Engineer: The target is an archaeal ribosomal protein eL8/eL30/eS12/Gadd45 domain-containing protein.

Target sequence: MDLKQALEVVNRTGKLLVGYRQTIKLVAEKRPVMVIASRKANPSLLKIVSMMAAASGIPLLLSDLSPAELGLSLRKPFPASFISVLDPGSSDLLEQVRSEKSE

Starting minibinder: SEKELEEIVKDVRKVLKRNKDNPVIRKIYEKSEDLTPEEFLLFMNLVHDLFSSKDREKVVKKYYKKFKGKMKKLPDLVKELFNQ

Structure prediction before any mutation:
């Protein structure tokens, strides 16, 4: 399934949190199974989140979707630059982050 | 904005401080105490590139110029992060 569909599935069947502050906190605690970030997010925040995910051993999926598009996939009226996935539910997100599929 | 950058750095440093039981995070926190917000972001980029590169000395050379000599302990940081 594509990323938009996968995010809709996680929103229904899994658990996720949105925001850089939540993401850096959760990643440092090694709680997420993965993080999703927009390539169009603030570049400084991208580097920080990427570093913390690497240091904690948390997979990171970079998407070409804008923060606005990611937010819409989660049915949020605000942009979502960083998404921490705590439970992928019935989605195939873990398989997507392991593949080198371009988004 | 400069104000937004300062808030981001404050948030990140607080998270690092609370998670020093991770030895990588602890070393990052300790080596970044005296950095300005702009220097802190550059330091985070350095750490990210160190974890992404097979040639750590090339990464150090790249960032040494960007710090303009302000981070004289960069080689020591590499040794501490990778246990060498």
């Amino acid at each position: 399934m594509d990323l938009k569909q996968a995010l809709e599935v996680v929103n229904r069947t899994g658990k996720l949190l949105v925001g850089y502050r939540q993401t850096i906190k959760l990643v440092a605690e090694k709680r997420p199974v993965m993080v999703i970030a927009s390539r169009k997010a603030n570049p400084s925040l991208l580097k920080i989140v990427s570093m913390m995910a690497a240091a904690s051993g948390i997979p990171l999926l970079l998407s070409d979707l804008s923060p606005a598009e990611l937010g819409l996939s989660l049915r949020k009226p605000f942009p979502a630059s960083f998404i921490s996935v705590l439970d992928p539910g019935s989605s195939d997100l873990l398989e997507q982050v392991r593949s080198e599929k371009s988004e | 904005s400069e104000k937004e950058l300062e808030e981001i750095v404050k948030d990140v440093r607080k998270v690092l401080k609370r998670n020093k039981d991770n030895p990588v995070i602890r070393k990052i926190y300790e080596k970044s105490e005296d950095l300005t917000p702009e220097e802190f972001l550059l330091f985070m980029n350095l750490v990210h590139d160190l974890f992404s590169s097979k040639d750590r000395e090339k990464v150090v050379k790249k960032y040494y110029k960007k710090f303009k000599g302000k981070m004289k302990k960069l080689p020591d940081l590499v040794k501490e992060l990778f246990n060498q």

Analyst: The structures and the effects on binding are all computed predictions, not measurements.

Engineer: Could tryptophan in place of the binder's His48 weaken the interaction with the target?

Analyst: Yes, it is predicted to weaken it greatly. His48, on the binder's third helix, rests against the target's Ser50 and Met51. With tryptophan, the binder has no reliable placement, which suggests the larger ring does not fit there. The starting design remains the template, the best design so far, on which each variant is built.

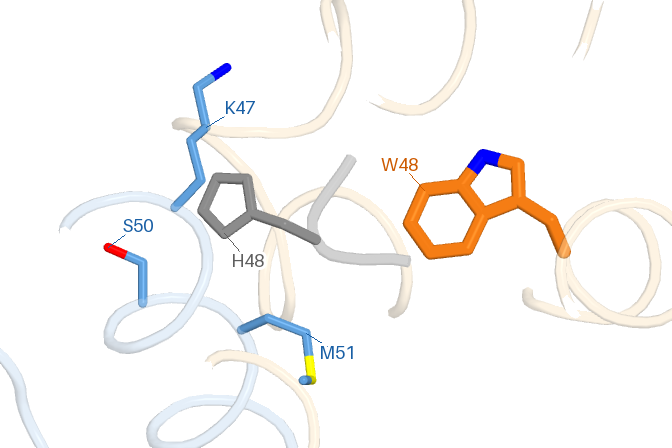
Tryptophan (orange) in place of the binder's His48 (gray), overlaid on the earlier pose, with target Lys47, Ser50 and Met51 in blue. These views use one predicted model apiece and draw its polar contacts as dashes; the description keeps to bonds found in a majority of the models.

Engineer: Suppose the binder has methionine in place of Ile8, alanine in place of Asn45 and tryptophan in place of His48. Is that an upgrade?

Analyst: No, a large predicted downgrade. In the template, Ile8 touches the target's Tyr20 and Leu45, and Asn45 meets the target's Lys47. The variant's pose is too uncertain to show what replaces those contacts. Tryptophan is already damaging alone, so this says little about the other mutations.

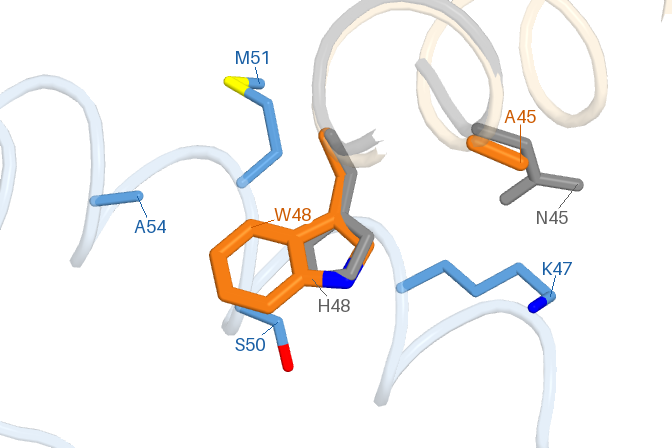
Tryptophan in place of His48 and alanine in place of Asn45, with target Lys47, Ser50, Met51 and Ala54.

Engineer: How does threonine in place of the binder's Asn45 look for binding?

Analyst: Unremarkable, with predicted binding about the same. Threonine, also small and polar, keeps the contact with target Lys47. The salt bridge from binder Glu7 to target Arg21 disappears without an evident net cost. The template stays as it is.

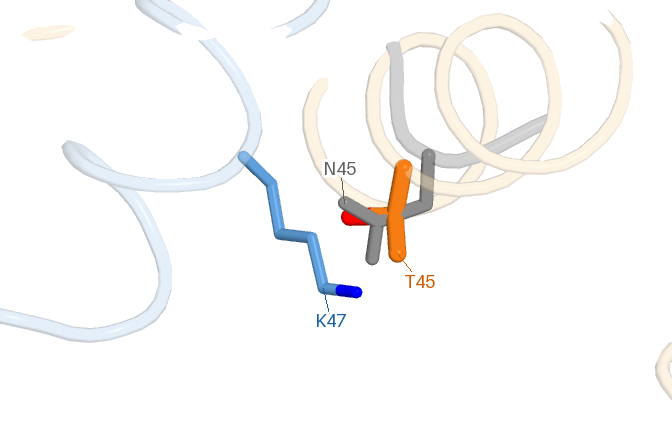
Threonine in place of Asn45, with target Lys47.

Engineer: Is aspartate in place of the binder's Val15 likely to hurt the interaction?

Analyst: Yes, it is expected to hurt badly. Val15, on the first helix, lies against the target's Ile24 and Lys25, and the variant has no dependable pose. Burying a carboxylate against a hydrocarbon surface means stripping away its water, a plausible cause.

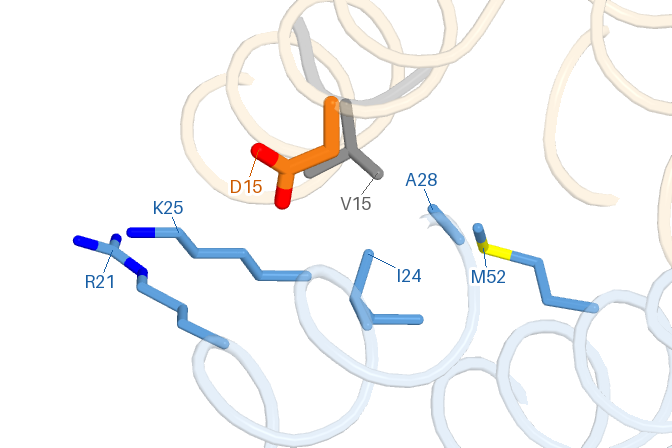
Aspartate in place of Val15, with target Arg21, Ile24, Lys25, Ala28 and Met52.

Engineer: Could aspartate in place of Glu7, valine in place of Ile8 and serine in place of Leu41 weaken the binder's hold?

Analyst: Yes, the modelled interaction is weaker. In the template, Glu7 pairs with target Arg21, Ile8 touches target Tyr20 and Leu45, and Leu41 covers target Ser44 and Ile48. Each replacement is shorter and may fail to reach its partners, but the pose is uncertain and no single mutation can be blamed.

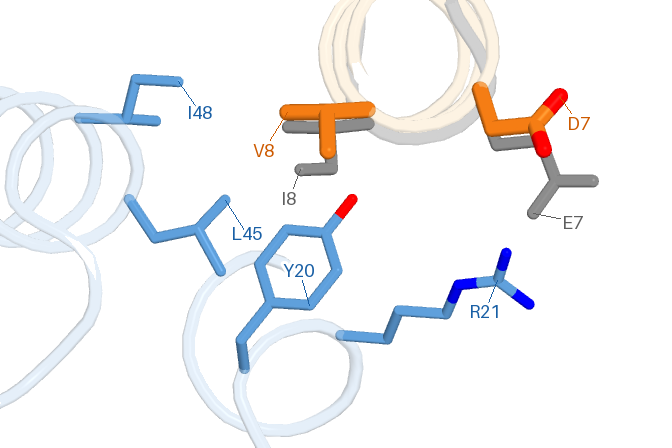
Valine in place of Ile8 and aspartate in place of Glu7, with target Tyr20, Arg21, Leu45 and Ile48.

Engineer: Would glutamine in place of the binder's Ile8 be an upgrade?

Analyst: No, a steep downgrade in predicted binding. Isoleucine offers a branched, nonpolar surface to the target's Tyr20 and Leu45. With flexible, polar glutamine, the binder cannot be placed with confidence, so this site seems to depend on isoleucine's shape and greasiness.

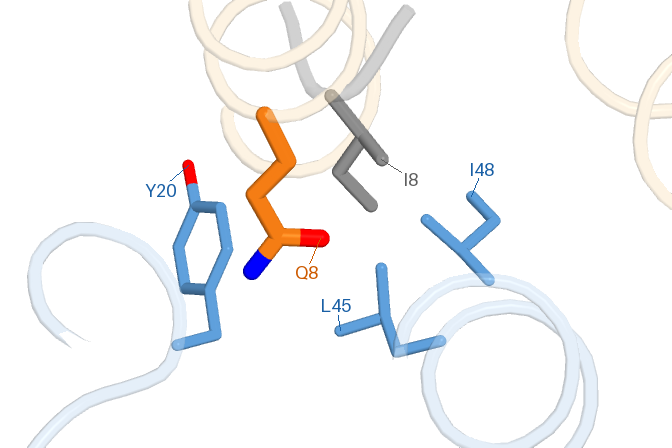
Glutamine in place of Ile8, with target Tyr20, Leu45 and Ile48.

Engineer: How does a binder with leucine in place of Val15, valine in place of Ile28 and tyrosine in place of His48 look?

Analyst: Very poor; computed binding deteriorates sharply. Val15 and His48 sit directly against the target, while Ile28, on the second helix, only grazes target Met51. No trustworthy pose emerges. A bigger ring at position 48 may crowd the interface, as suspected for tryptophan, but the effects cannot be separated.

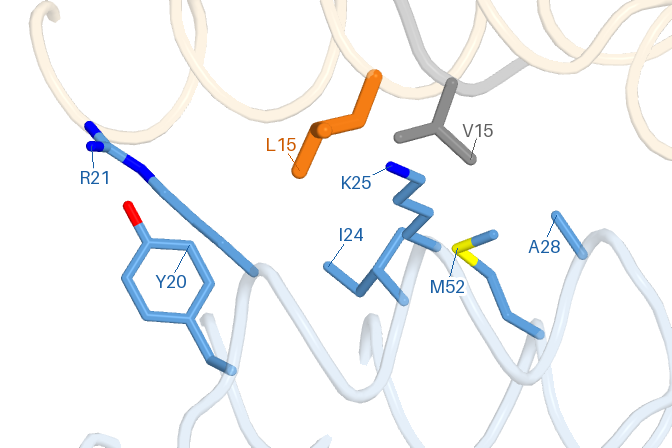
Leucine in place of Val15, with target Tyr20, Arg21, Ile24, Lys25, Ala28 and Met52.

Engineer: Is lysine in place of the binder's Phe51 likely to hurt?

Analyst: No, it is predicted to help, and this variant becomes the template. Phenylalanine only brushes target Ala54, and lysine has no consistent partner, so these contacts do not explain the gain. A charged side chain may simply suit the interface's edge better than an underused aromatic ring.

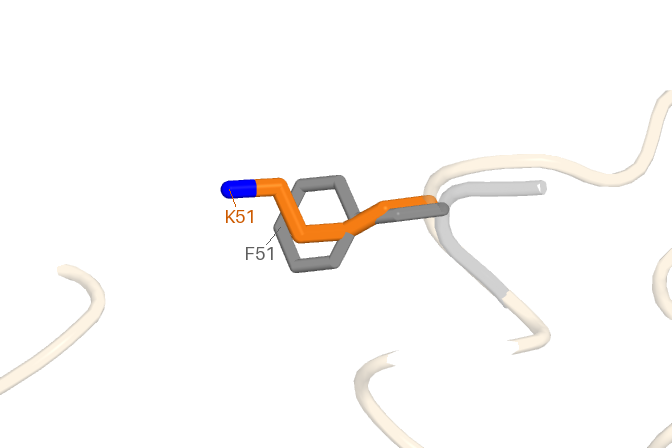
Lysine in place of Phe51, with the old binder overlaid on the new pose and no target residue near enough to draw.

Engineer: Could tyrosine in place of the binder's Asp11 weaken the interaction?

Analyst: Unlikely; it is predicted to strengthen it greatly. In the current template, Asp11 touches only target Ile24, whereas tyrosine spreads across target Ile24, Lys25 and Ala28. A broad ring probably suits this patch, including lysine's hydrocarbon stem, better than a short, charged group. Elsewhere, binder Glu4 gains a salt bridge with target Arg21 and binder Ile8 reaches target Ile24, though some packing against target Met52 and Ala55 is lost. Tyr11 joins the template.

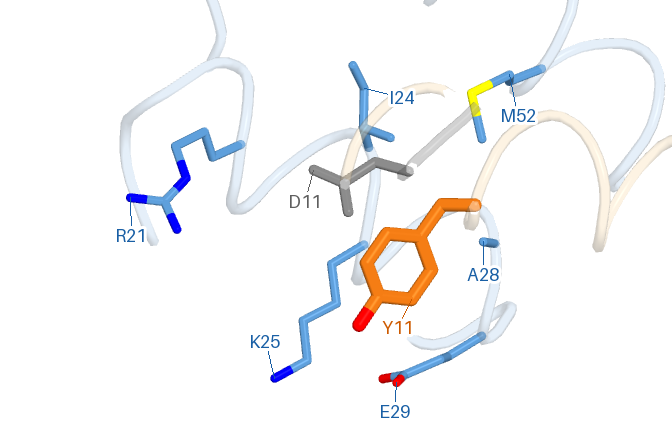
Tyrosine in place of Asp11, with target Arg21, Ile24, Lys25, Ala28, Glu29 and Met52.

Engineer: Suppose the binder has methionine in place of Asn45. Is that an upgrade?

Analyst: No, a predicted downgrade. In this template, Asn45 touches target Ser44 and Lys47 and hydrogen-bonds to that serine. Methionine keeps the packing but loses the bond, and binder Arg18 loses its hydrogen bond to target Ser56. New nonpolar contacts elsewhere apparently do not compensate.

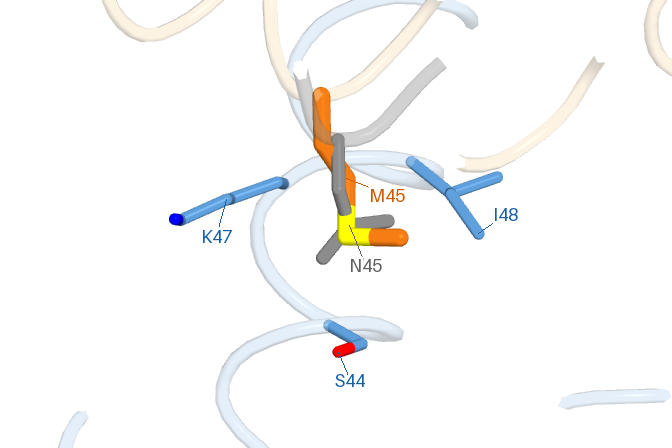
Methionine in place of Asn45, with target Ser44, Lys47 and Ile48.

Engineer: How does a binder with glutamate in place of both Arg18 and Asn19, plus methionine in place of Leu41, look?

Analyst: Poor; modelled binding declines. Arg18 hydrogen-bonds to the target's Ser56 and Ala28 backbone, while Glu18 finds no lasting partner. Glu19 meets target Ala28, and Met41 adds target Ser44 to its contact with Ile48. The pose also shifts, and binder Glu4 and Glu7 lose their salt bridges to target Arg21. The lost polar contacts may outweigh the added packing, though no mutation is isolated.

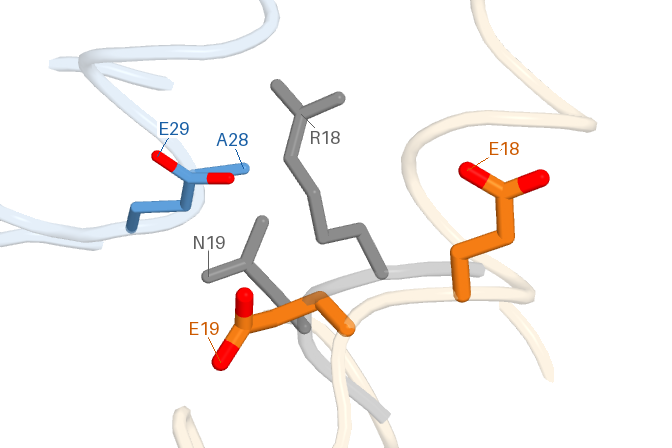
Glutamate in place of Arg18 and Asn19, with target Ala28 and Glu29 and the old binder overlaid on the new pose.

Engineer: Is glycine in place of the binder's Asn45 likely to hurt the interaction?

Analyst: Yes, it is expected to hurt. Lacking a side chain, glycine loses the hydrogen bond to target Ser44 and scarcely reaches target Lys47. It may also loosen the helix. Binder Tyr63 gains a hydrogen bond to that lysine, but binder Lys62 brings a like charge close to it.

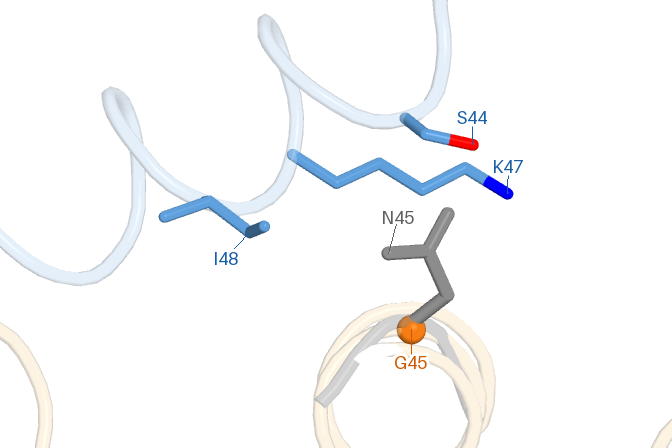
Glycine in place of Asn45, with target Ser44, Lys47 and Ile48.

Engineer: Could tryptophan in place of the binder's Asp49 weaken the interaction?

Analyst: Yes, predicted binding weakens, so the template is unchanged. Asp49, on the third helix, forms a salt bridge with target Lys47, which tryptophan only skims. The binder also shifts, giving up its salt bridges to target Arg21, although binder Tyr11 gains contact with that arginine. Charge pairing seems more useful than bulk at position 49.

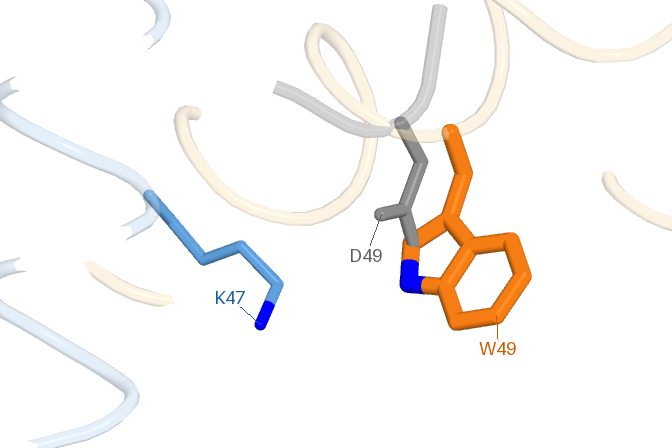
Tryptophan in place of Asp49, with target Lys47 and the old binder overlaid on the new pose.

Engineer: Suppose the binder has alanine in place of Val12, valine in place of Ile25 and methionine in place of Asn45. Is that an upgrade?

Analyst: Yes, a predicted upgrade, and all three enter the template. Ala12 keeps the contact with target Met52, and Val25 settles against target Ala55, where isoleucine has no stable contact. Met45 gives up the hydrogen bond to target Ser44 but now also reaches target Ile48. Binder Glu7 gains a salt bridge with target Lys25. Since Met45 alone is unfavorable, the smaller side chains may let the helices seat differently and accommodate it.

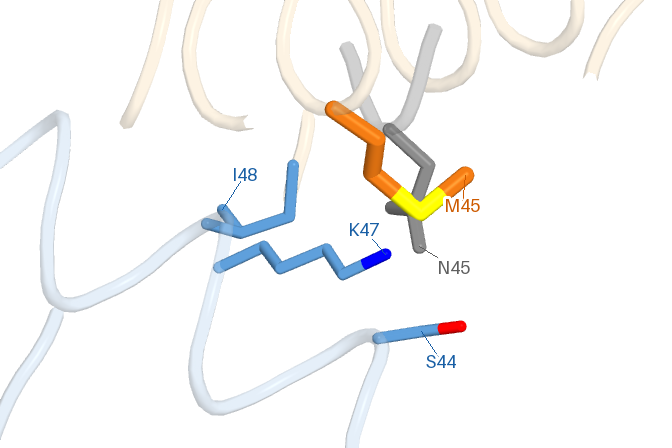
Methionine in place of Asn45, with target Ser44, Lys47 and Ile48.

Engineer: How does arginine in place of the binder's Asn19 look?

Analyst: Poor; computed binding deteriorates. Both residues touch target Ala55, but arginine trades a hydrogen bond to target Lys30 for one to the Ala55 backbone. The binder's first helix also loses contacts with target Lys25, Val27 and Ala28. A long, positive side chain may sit awkwardly near target Lys30.

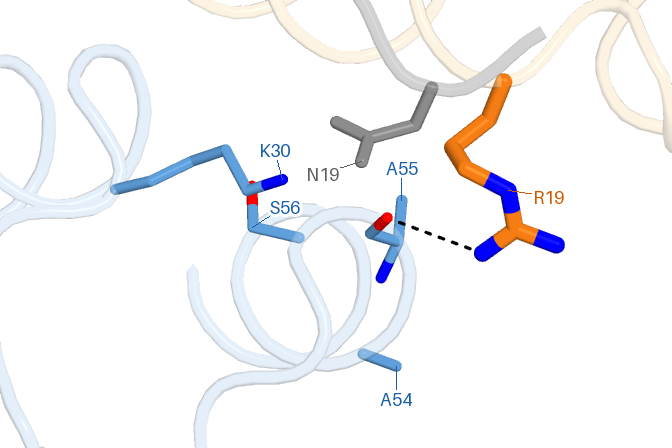
Arginine in place of Asn19, with target Lys30, Ala54, Ala55 and Ser56.

Engineer: Is alanine in place of the binder's Val78 likely to hurt?

Analyst: No, it is predicted to help, and Ala78 joins the template. Neither residue, on the fifth helix, makes lasting contact with the target, and binder Met44 and Lys51 actually lose some packing against it. The contacts do not explain this gain.

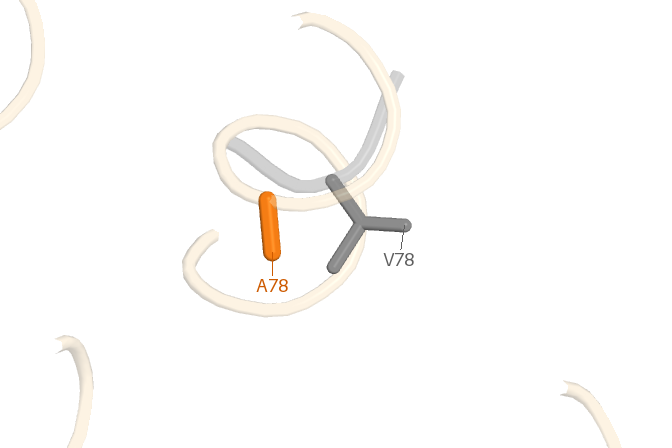
Alanine in place of Val78, with no target residue near enough to draw.

Engineer: Could tryptophan in place of the binder's Ile8 weaken the interaction?

Analyst: Yes, the predicted loss is large. Tryptophan keeps isoleucine's contacts with target Tyr20 and Ile24 and adds target Leu45 and Ile48. However, binder Glu7, Tyr11 and Met45 lose their hold on target Arg21, Ala28 and Ile48, respectively. The bulky ring probably gains its contacts by displacing others.

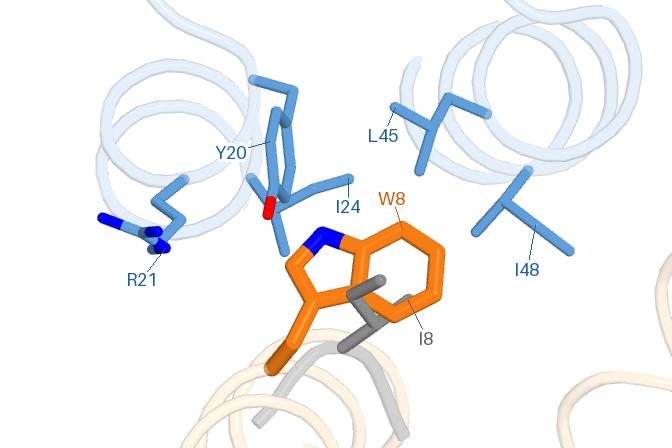
Tryptophan in place of Ile8, with target Tyr20, Arg21, Ile24, Leu45 and Ile48.

Engineer: Would a binder with glutamate in place of Lys3, valine in place of Ala12 and isoleucine in place of Pro75 be an upgrade?

Analyst: No, a modelled downgrade. Positions 3 and 75 have no consistent target partner before or after. Val12 still touches target Met52, but binder Met45 slips off target Ile48. That fits the idea that a small residue at 12 helps Met45 seat, though the other mutations may contribute.

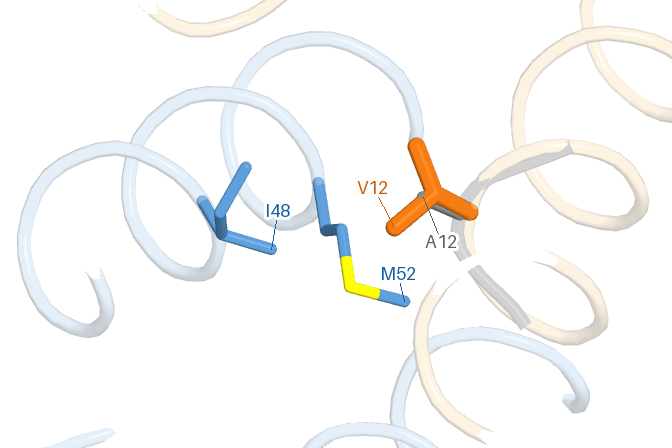
Valine in place of Ala12, with target Ile48 and Met52.

Engineer: Which design is best overall?

Analyst: The template carrying Tyr11, Ala12, Val25, Met45, Lys51 and Ala78. It is predicted to bind far better than the start, with a confidently modelled interface.

Final sequence: SEKELEEIVKYARKVLKRNKDNPVVRKIYEKSEDLTPEEFLLFMMLVHDLKSSKDREKVVKKYYKKFKGKMKKLPDLAKELFNQ

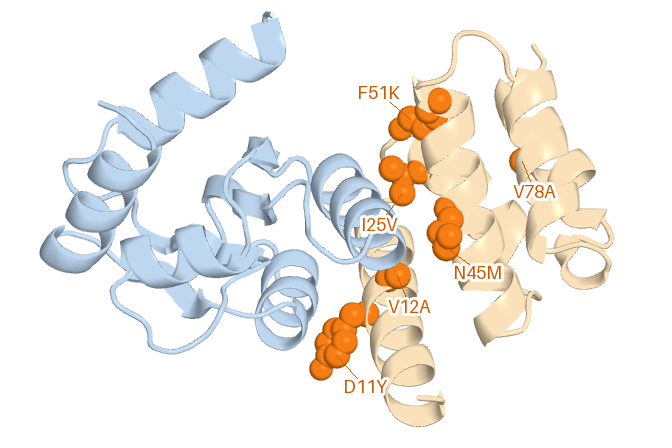
The final complex, with the target pale blue, the binder pale orange and side chains that differ from the start as orange spheres.

Engineer: What does this target want from a binder?

Analyst: The predictions favor a closely fitted nonpolar center, supplied mainly by the binder's first and third helices. On the first, they favor isoleucine at 8 against target Tyr20 and Ile24, tyrosine at 11 across target Ile24, Lys25 and Ala28, and a compact hydrophobic residue at 15. On the third, Leu41 meets target Ile48, while Met44, Val47 and His48 gather around target Met51. Binder Met45 is favored only in company with the smaller Ala12 and Val25.

Around that center, they favor polar partners: acidic residues at binder positions 7 and 49 for target Arg21 and Lys47, and hydrogen bonds from binder Arg18 and Asn19 to the target's Ala28 backbone and Lys30. Lysine is preferred to phenylalanine at binder position 51, and alanine to valine at 78, for unclear reasons. They disfavor tryptophan at 8, 48 or 49, glutamine at 8, aspartate at 15, arginine at 19 and glycine at 45.